# Minibinder designs against HxsD

The target was the His-Xaa-Ser system protein HxsD from *Dokdonella immobilis*.

Target sequence: MGTIELRFDAAIFSADVVVRTTYRYSGDFYTSVEHEATTFVVRLAPRSSTVNLALLEERFRTDALDERMREQIREETGEVHAALVTAALREAVPADDAGPTP

Starting binder: NKFNFKFLSKKAKKLIKKIFLKLAKKIIKLMQKVTGIKPKFVKGGGDDDDLDIDPEIEREVEEIADEFIEDPNITIDDAFFKTYLVLKKAAQ

Here is the predicted structure of the unmutated complex.
Amino acid sequence: MGTIELRFDAAIFSADVVVRTTYRYSGDFYTSVEHEATTFVVRLAPRSSTVNLALLEERFRTDALDERMREQIREETGEVHAALVTAALREAVPADDAGPTP
Amino acid sequence: NKFNFKFLSKKAKKLIKKIFLKLAKKIIKLMQKVTGIKPKFVKGGGDDDDLDIDPEIEREVEEIADEFIEDPNITIDDAFFKTYLVLKKAAQ
Repeated sequence: MGTIELRFDAAIFSADVVVRTTYRYSGDFYTSVEHEATTFVVRLAPRSSTVNLALLEERFRTDALDERMREQIREETGEVHAALVTAALREAVPADDAGPTP
Repeated sequence: NKFNFKFLSKKAKKLIKKIFLKLAKKIIKLMQKVTGIKPKFVKGGGDDDDLDIDPEIEREVEEIADEFIEDPNITIDDAFFKTYLVLKKAAQ
């Protein structure tokens, strides 16, 4: 049973994203995550010969992209939601440019 | 925060759609950075915010924004993640 090694650019992927993605695989794989300079190194070793290895790198990279997007969306949502509410309230105030700030 | 966006002015709804399209462009840029591959549905695409997205894909993003506007039970997080899923599927 061989170990599969996957590398992720630390400028793009946070440790949190890599660890969250890797955890999804811990049921079927022995897993490790190491930070080497500018790279996260993920190692996956199947726990048994019955573990499905089909498209493993593609599956893992897709899951990692999903987790990275969840992180980006969390970062965007707080600021964007506040801006939408503020913009909506300004347009709902009737007739007075100097409307009070709530 | 549970604002009902359904009753906003036409101008405010248009702003929300622009915000969704801006997010879509950020998602596309991050997908390109991760994969090293420019999606088929995008043309042009320097480092600027001037990505030229396939009109059919733009319409799908605008439809998601419309769903978010019309249904107060749809969170902005869910709408944004659905936007990502549309773009990911289109890139396959």

All structures, and the effect of every mutation, were inferred from computer predictions rather than measured.

## Design 1: A12R and K33M

A12R and K33M, both in the binder's first helix, left predicted binding about the same. A12 had hydrogen-bonded to the target's E91 through its backbone, whereas arginine packed against that glutamate and formed a salt bridge. M33 reached the target's I12, where lysine had made no steady contact. Elsewhere, binder K26 met target E76, but binder I19 left target L84. The new contacts brought no net benefit, so the starting binder remained the template, the best design so far and the basis for the next.

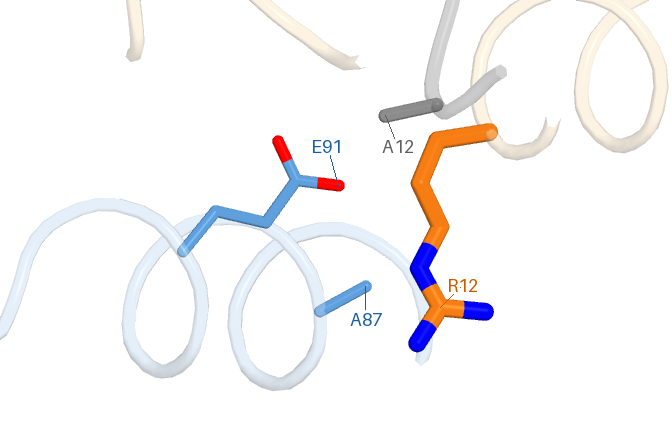
A12R near target A87 and E91, with the old side chain in gray, the new one in orange and target residues in blue. Throughout, dashed lines are the polar contacts of just the one model drawn; the text follows the consensus of the predictions, so the two can differ.

## Design 2: L30M

L30M was predicted to be harmless, though no improvement. Leucine in helix 1 lay against the target's M69 and Q72, and the longer, more flexible methionine kept both while adding I73. Either hydrophobic side chain seemed to serve this patch, and the template was unchanged.

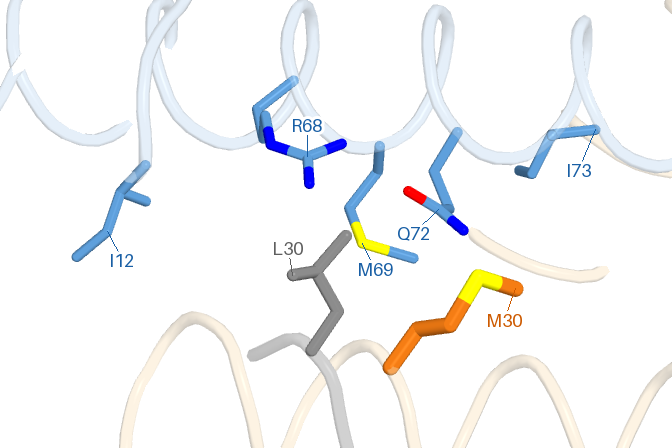
L30M with target I12, R68, M69, Q72 and I73.

## Design 3: I16V and V34I

Together, I16V and V34I performed on a par with the template in silico. Both lay in helix 1. Valine at 16 still reached the target's L84 despite being a carbon smaller, and isoleucine at 34 packed against the target's L65, which valine had only grazed. Binder F3 lost touch with target L89. Neither mutation was kept.

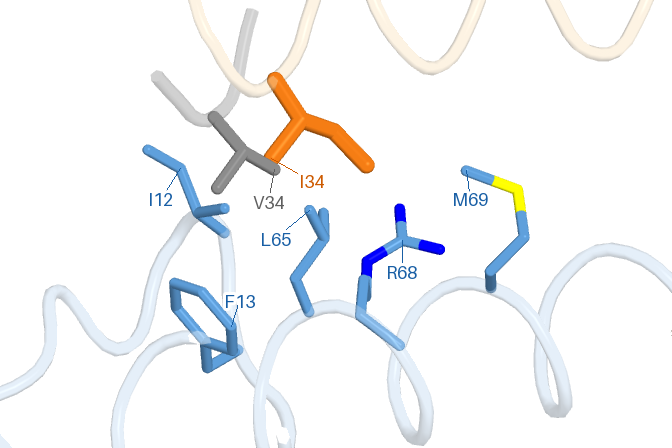
V34I with target I12, F13, L65, R68 and M69.

## Design 4: F81E

With F81E, the binder was predicted to bind more weakly. The phenylalanine, in helix 3, had rested against the target's R70. Glutamate might in principle pair with that arginine, but the mutant could not be placed reliably on the target. Losing the ring's broad nonpolar surface was a plausible cause, and F81 stayed.

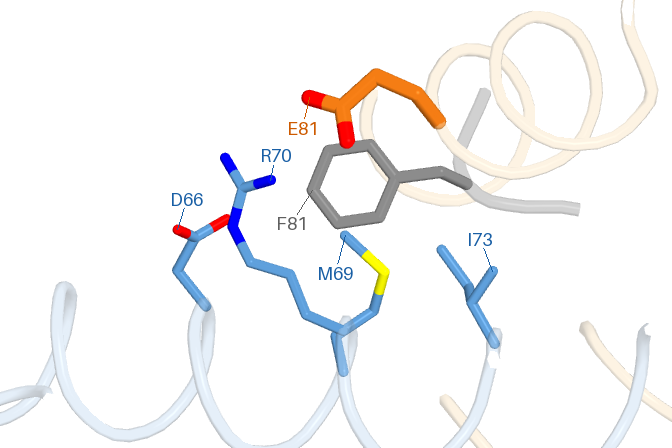
F81E with target D66, M69, R70 and I73.

## Design 5: N1Y and V34I

Pairing N1Y with V34I made no appreciable difference to predicted binding. Neither asparagine nor tyrosine at the binder's N-terminus held a steady contact. I34 this time settled against the target's M69 rather than L65, suggesting that its extra carbon had no single preferred partner. The pair was not carried forward.

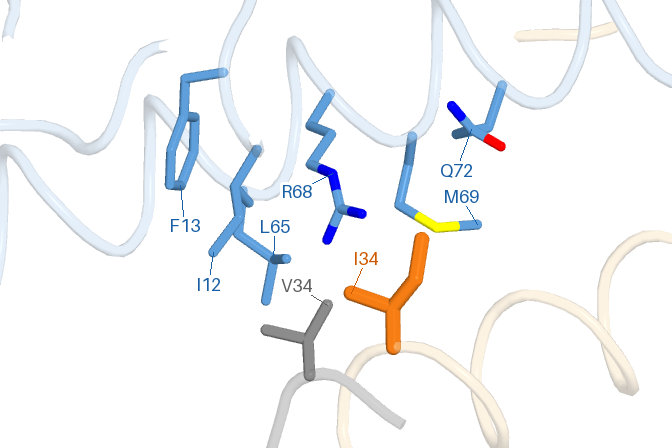
V34I with target I12, F13, L65, R68, M69 and Q72.

## Design 6: I27V

I27V was predicted to boost binding. Both isoleucine and valine at this helix 1 position only brushed the target's M69, so the local contacts did not explain the gain. Farther away, binder F5 picked up target H81 and V85, and binder L15 picked up target A87. The binder's S9 lost its hydrogen bond to target E91, and its F80 left target I73 and V80. The smaller side chain may have let the binder settle differently. This design became the template.

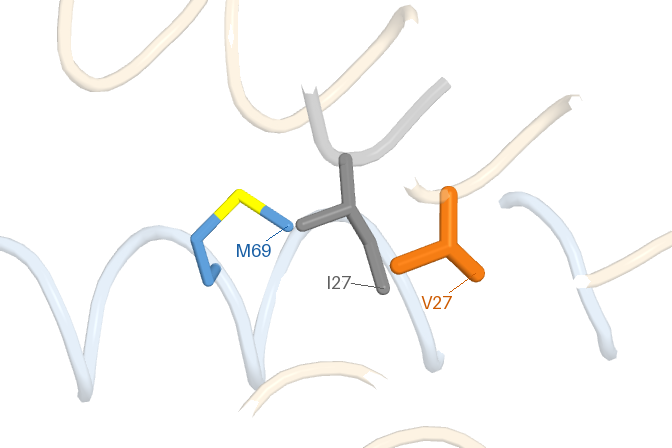
I27V beside target M69.

## Design 7: D77E

D77E underperformed the template in silico. In the template, this helix 3 aspartate packed against the target's R74 and formed a salt bridge with it. Glutamate carried the same charge but lay against the target's T77 instead, and several helix 1 contacts were rearranged. The extra methylene may have put the carboxylate in a less useful position. D77 was retained.

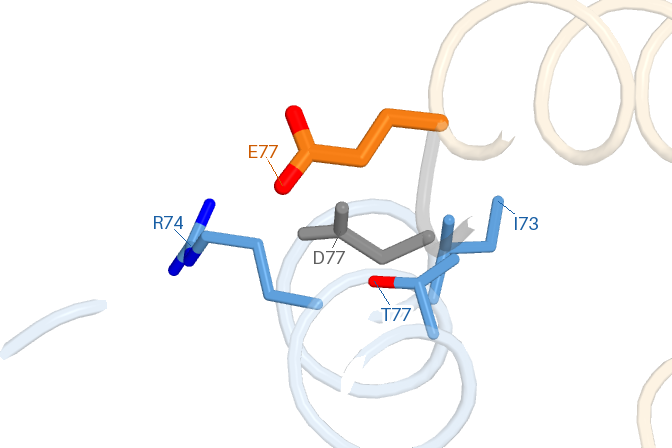
D77E with target I73, R74 and T77.

## Design 8: L85D

L85D was predicted to diminish binding sharply. Neither side chain at this helix 3 position touched the target steadily, yet the binder shifted its pose. Its F5 lost target H81 and V85, and its L15 lost target A87, although its F80 regained target I73. Aspartate is charged and a poor helix former, so it may have disturbed the binder's own structure. The mutation was dropped.

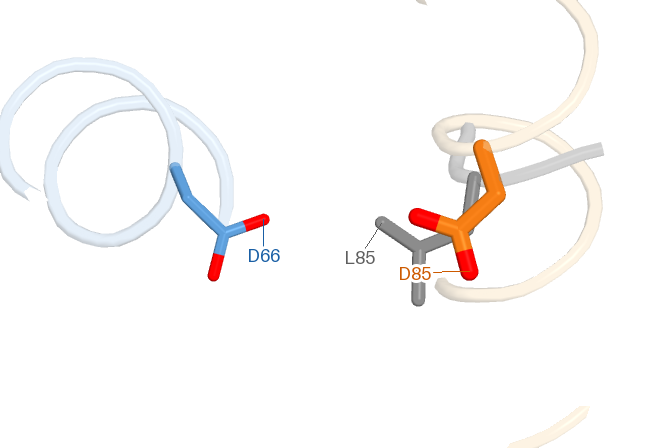
L85D shown with target D66.

## Design 9: F5Y

The F5Y mutant was predicted to bind more weakly than the template. From the binder's N-terminal loop, F5 had packed against the target's H81, L84 and V85, but tyrosine kept only L84. Binder D77 also traded its salt bridge to target R74 for a hydrogen bond to target T77. The added hydroxyl may have suited this largely nonpolar patch poorly, and phenylalanine stayed.

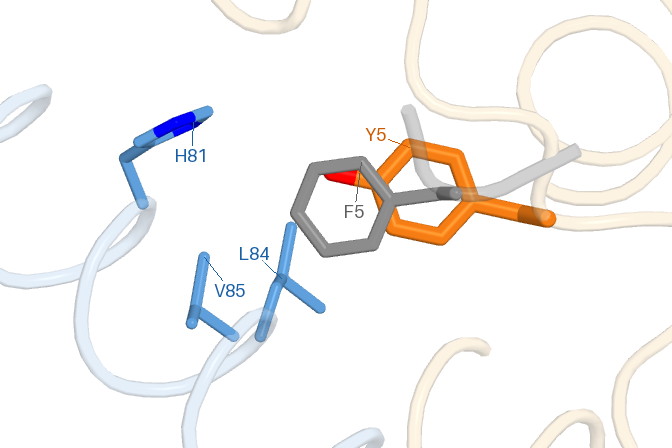
F5Y with target H81, L84 and V85.

## Design 10: F81R

F81R was predicted to be very harmful. In this template the phenylalanine packed against the target's D66 and R70, and arginine brought a positive charge close to the positive R70. Helix 1 gained some contacts, while binder F5 and L15 lost some. Repulsion probably contributed, but since glutamate had also fared poorly, the shared problem appeared to be the missing hydrophobic ring. The template stood.

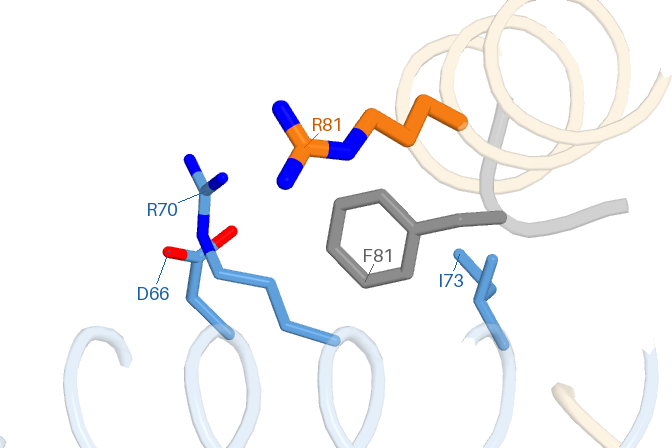
F81R with target D66, R70 and I73.

## Design 11: L23H

L23H outperformed the template in silico. Leucine in helix 1 had touched the target's V80, whereas histidine made no steady contact in this model, and binder F80 packed against that valine instead. Binder F5 lost target H81, and binder D77 lost its salt bridge to target R74, so that bridge was apparently dispensable. These contacts offered no clear explanation for the gain. L23H joined I27V in the template.

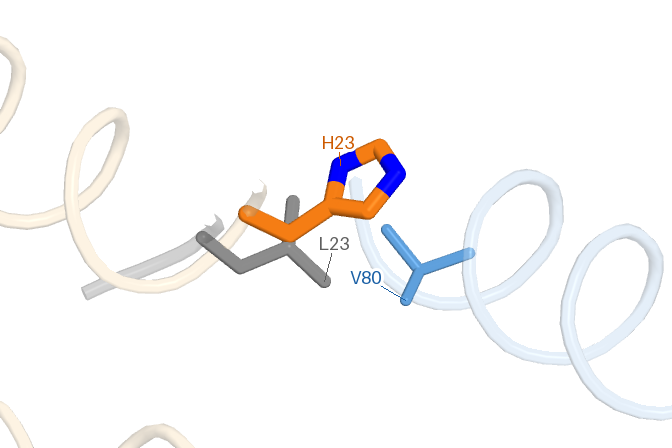
L23H beside target V80.

## Design 12: F20E

Predicted binding fell steeply with F20E. The helix 1 phenylalanine had no steady contact with the target, yet the mutant had no dependable binding pose. As with L85D, a charge had replaced a hydrophobic side chain that may have supported the binder's own fold. F20 was kept.

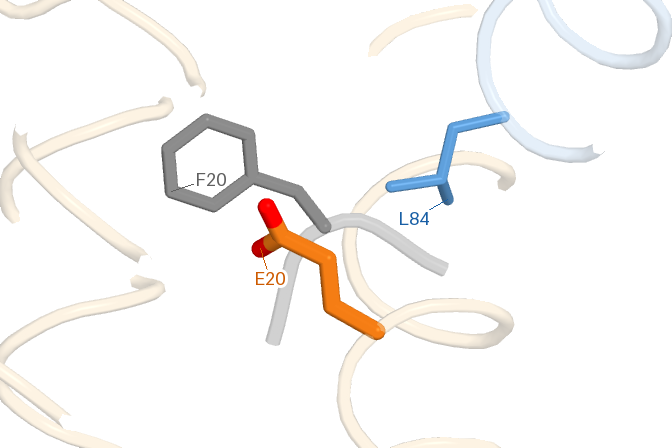
F20E shown with target L84.

## Design 13: H23V and F68Y

The combination of H23V and F68Y was predicted to be neutral. Valine restored a contact from position 23 to the target's V80, while binder F80 lost its own. In helix 2, Y68 preserved phenylalanine's packing on the target's L84 and added a hydrogen bond to the target's H81. That bond and a few new contacts elsewhere brought no overall advantage, and neither mutation was adopted.

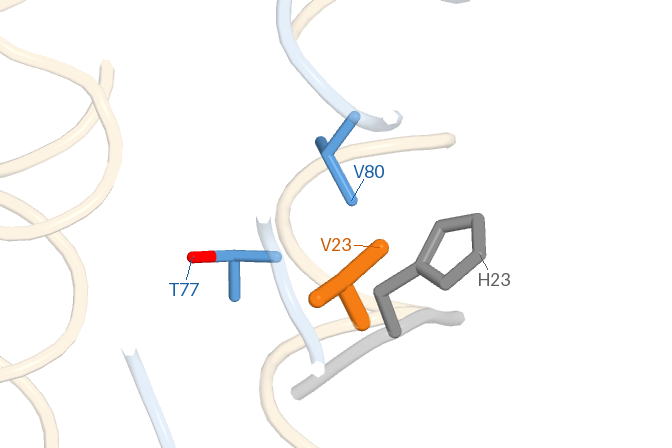
H23V with target T77 and V80.

## Design 14: I19Q and F81D

A binder carrying I19Q and F81D was predicted to bind far more weakly. I19 in helix 1 had only skimmed the target's L84, while F81 by now covered the target's D66, R70 and I73. No reliable pose emerged for the mutant. Earlier results made the loss of F81 a likely contributor, but the polar glutamine could also have mattered. Both were discarded.

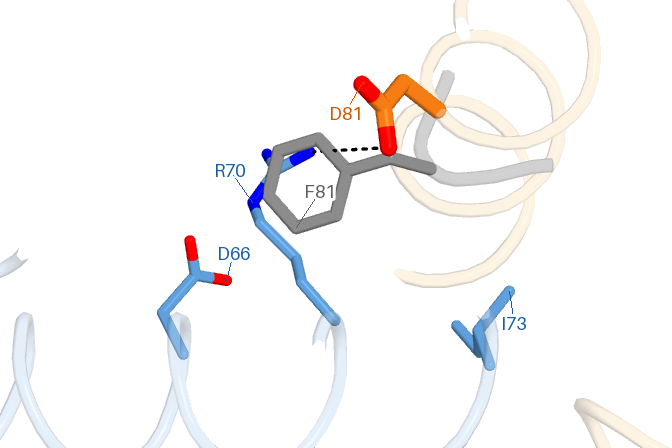
F81D with target D66, R70 and I73.

## Design 15: M31Q and V34I

M31Q with V34I underperformed in silico. Both helix 1 positions nevertheless gained contacts: Q31 packed against the target's L65, where methionine had only brushed the target's M69, and I34 added the target's I12 and F13 to L65. V34I had been tolerated in two earlier pairs, which cast suspicion on a polar glutamine in hydrophobic surroundings, though M31Q was never tried alone. The template did not change.

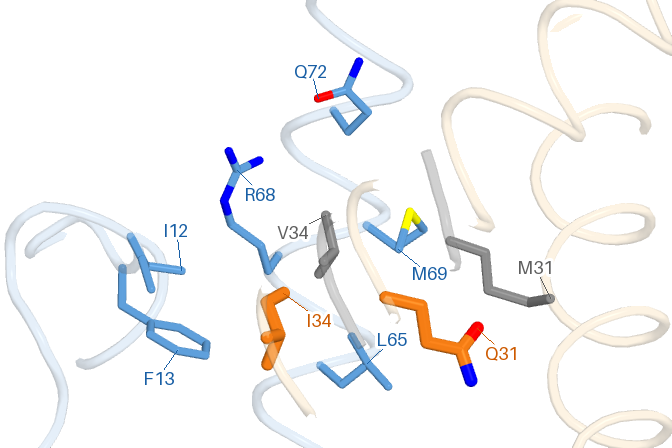
V34I and M31Q with target I12, F13, L65, R68, M69 and Q72.

## Design 16: H23M and F81D

H23M and F81D together were predicted to diminish binding greatly. The template's H23 had no steady partner, but removing F81 again took away the packing on target D66, R70 and I73, and the mutant's placement was uncertain. A second large drop with F81D pointed toward the aspartate, without isolating it or revealing methionine's effect. Neither was retained.

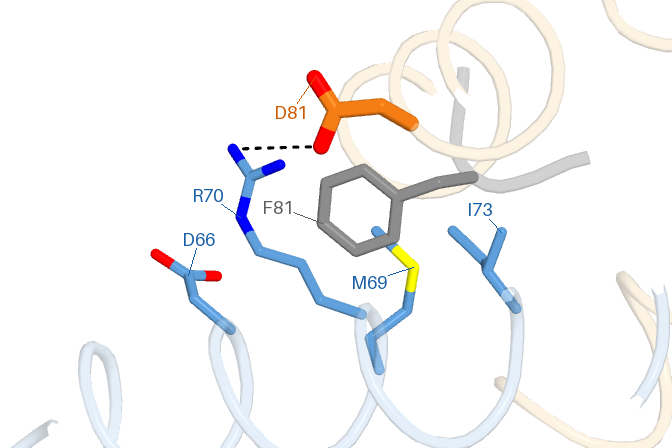
F81D with target D66, M69, R70 and I73.

## Design 17: M31I and F81E

The M31I and F81E pair was predicted to be harmful. Isoleucine lost methionine's faint contact with the target's M69, and binder L30 left target Q72. Here E81 did form a salt bridge with the target's R70, in place of the ring's packing on D66, R70 and I73. Although M31I may have contributed, the result suggested that a complementary charge could not replace that packing. The template was kept.

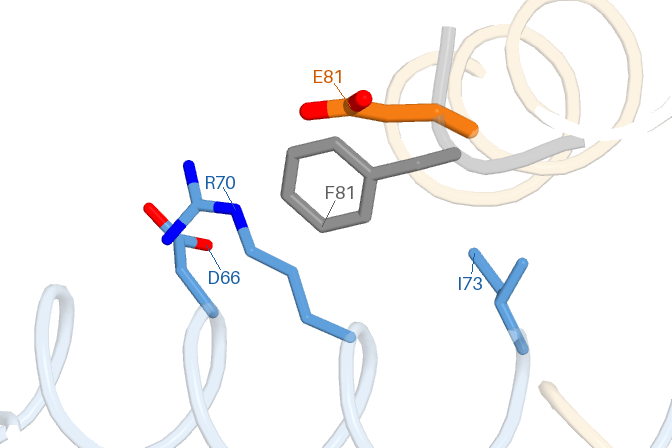
F81E with target D66, R70 and I73.

## Design 18: F3N and I76L

With F3N and I76L, the binder was predicted to bind more tightly. Asparagine in the N-terminal loop gave up phenylalanine's contacts with the target's V85 and A88. In helix 3, leucine touched the same target residues as isoleucine had: T77, V80 and H81. Leucine favors helices and may have fitted better, but the contacts did not explain the gain, and neither mutation was tried alone. Both entered the template.

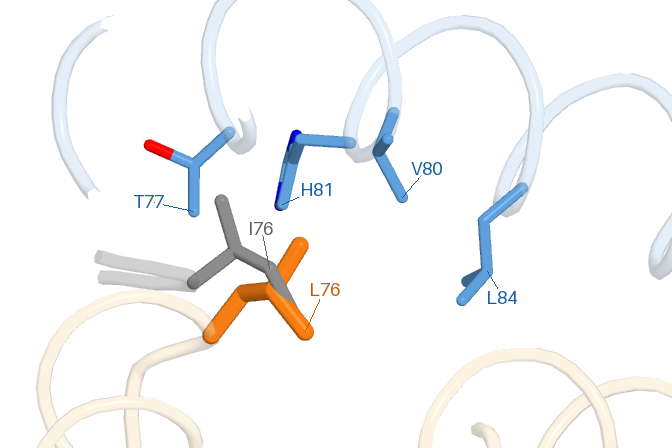
I76L with target T77, V80, H81 and L84.

## Design 19: L8D

L8D had little effect on predicted binding. The loop leucine had packed against the target's A88, while aspartate made no steady contact, and binder I16 also left target L84. This end of the interface appeared forgiving, but the mutation offered no advantage and was not kept.

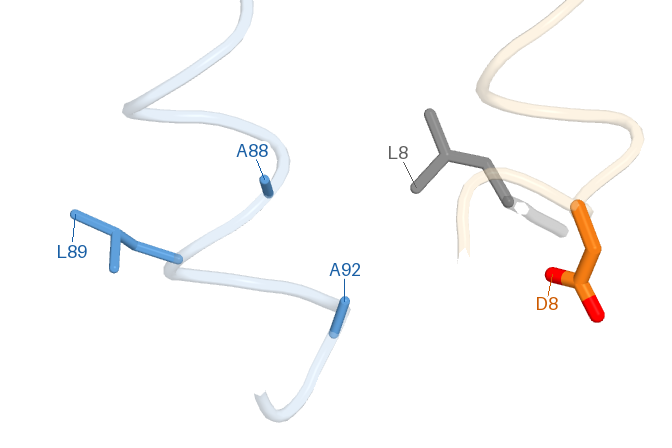
L8D with target A88, L89 and A92.

## The best design

Design 18 was the best overall, carrying F3N, L23H, I27V and I76L. It was predicted to bind far more tightly than the starting binder, with a confidently modelled interface.

Final sequence: NKNNFKFLSKKAKKLIKKIFLKHAKKVIKLMQKVTGIKPKFVKGGGDDDDLDIDPEIEREVEEIADEFIEDPNITLDDAFFKTYLVLKKAAQ

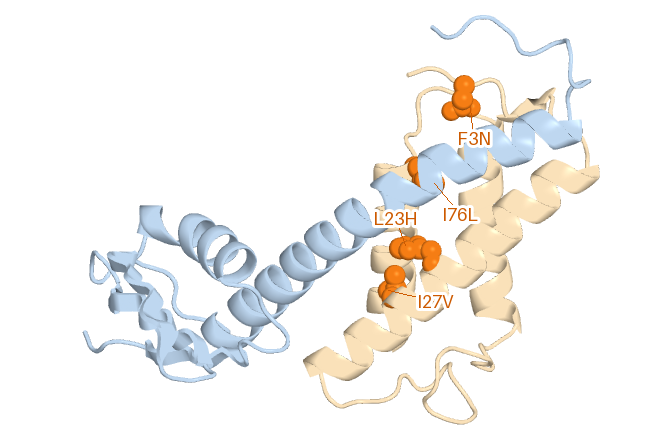
The final complex, with the target in pale blue, the binder in pale orange and the side chains that differ from the start as orange spheres.

## What the predictions favored

The predictions favored two binder helices laying mostly hydrophobic side chains along the target's helical surface. In helix 3, F81 covered target D66, R70 and I73, and every design that put a charge in its place did worse. L76 packed against target T77, V80 and H81, and the short acidic D77, preferred over glutamate, hydrogen-bonded to target T77. Binder F80 packed on target I73, E76 and T77, while binder Y84 and K88 engaged target D66 through a hydrogen bond and a salt bridge; these three were never varied.

In helix 1, valine was preferred over isoleucine at 27, next to target M69. Leucine or methionine suited position 30, against target M69 and Q72, and valine sufficed at 34, against target F13 and L65. Histidine was preferred over leucine at 23. In the final model it packed on target I73 and E76 and hydrogen-bonded to E76, though these contacts were absent when it was introduced. Target L84 was met by binder I16 and F5, where phenylalanine did better than tyrosine, while the hydrophobic loop residues at binder positions 3 and 8 appeared dispensable.

The predictions argued most strongly against charges in place of binder F81, F20 or L85, even though the last two had no steady contact with the target. They also gave little reason to add salt bridges or hydrogen bonds for their own sake, particularly at the expense of hydrophobic packing.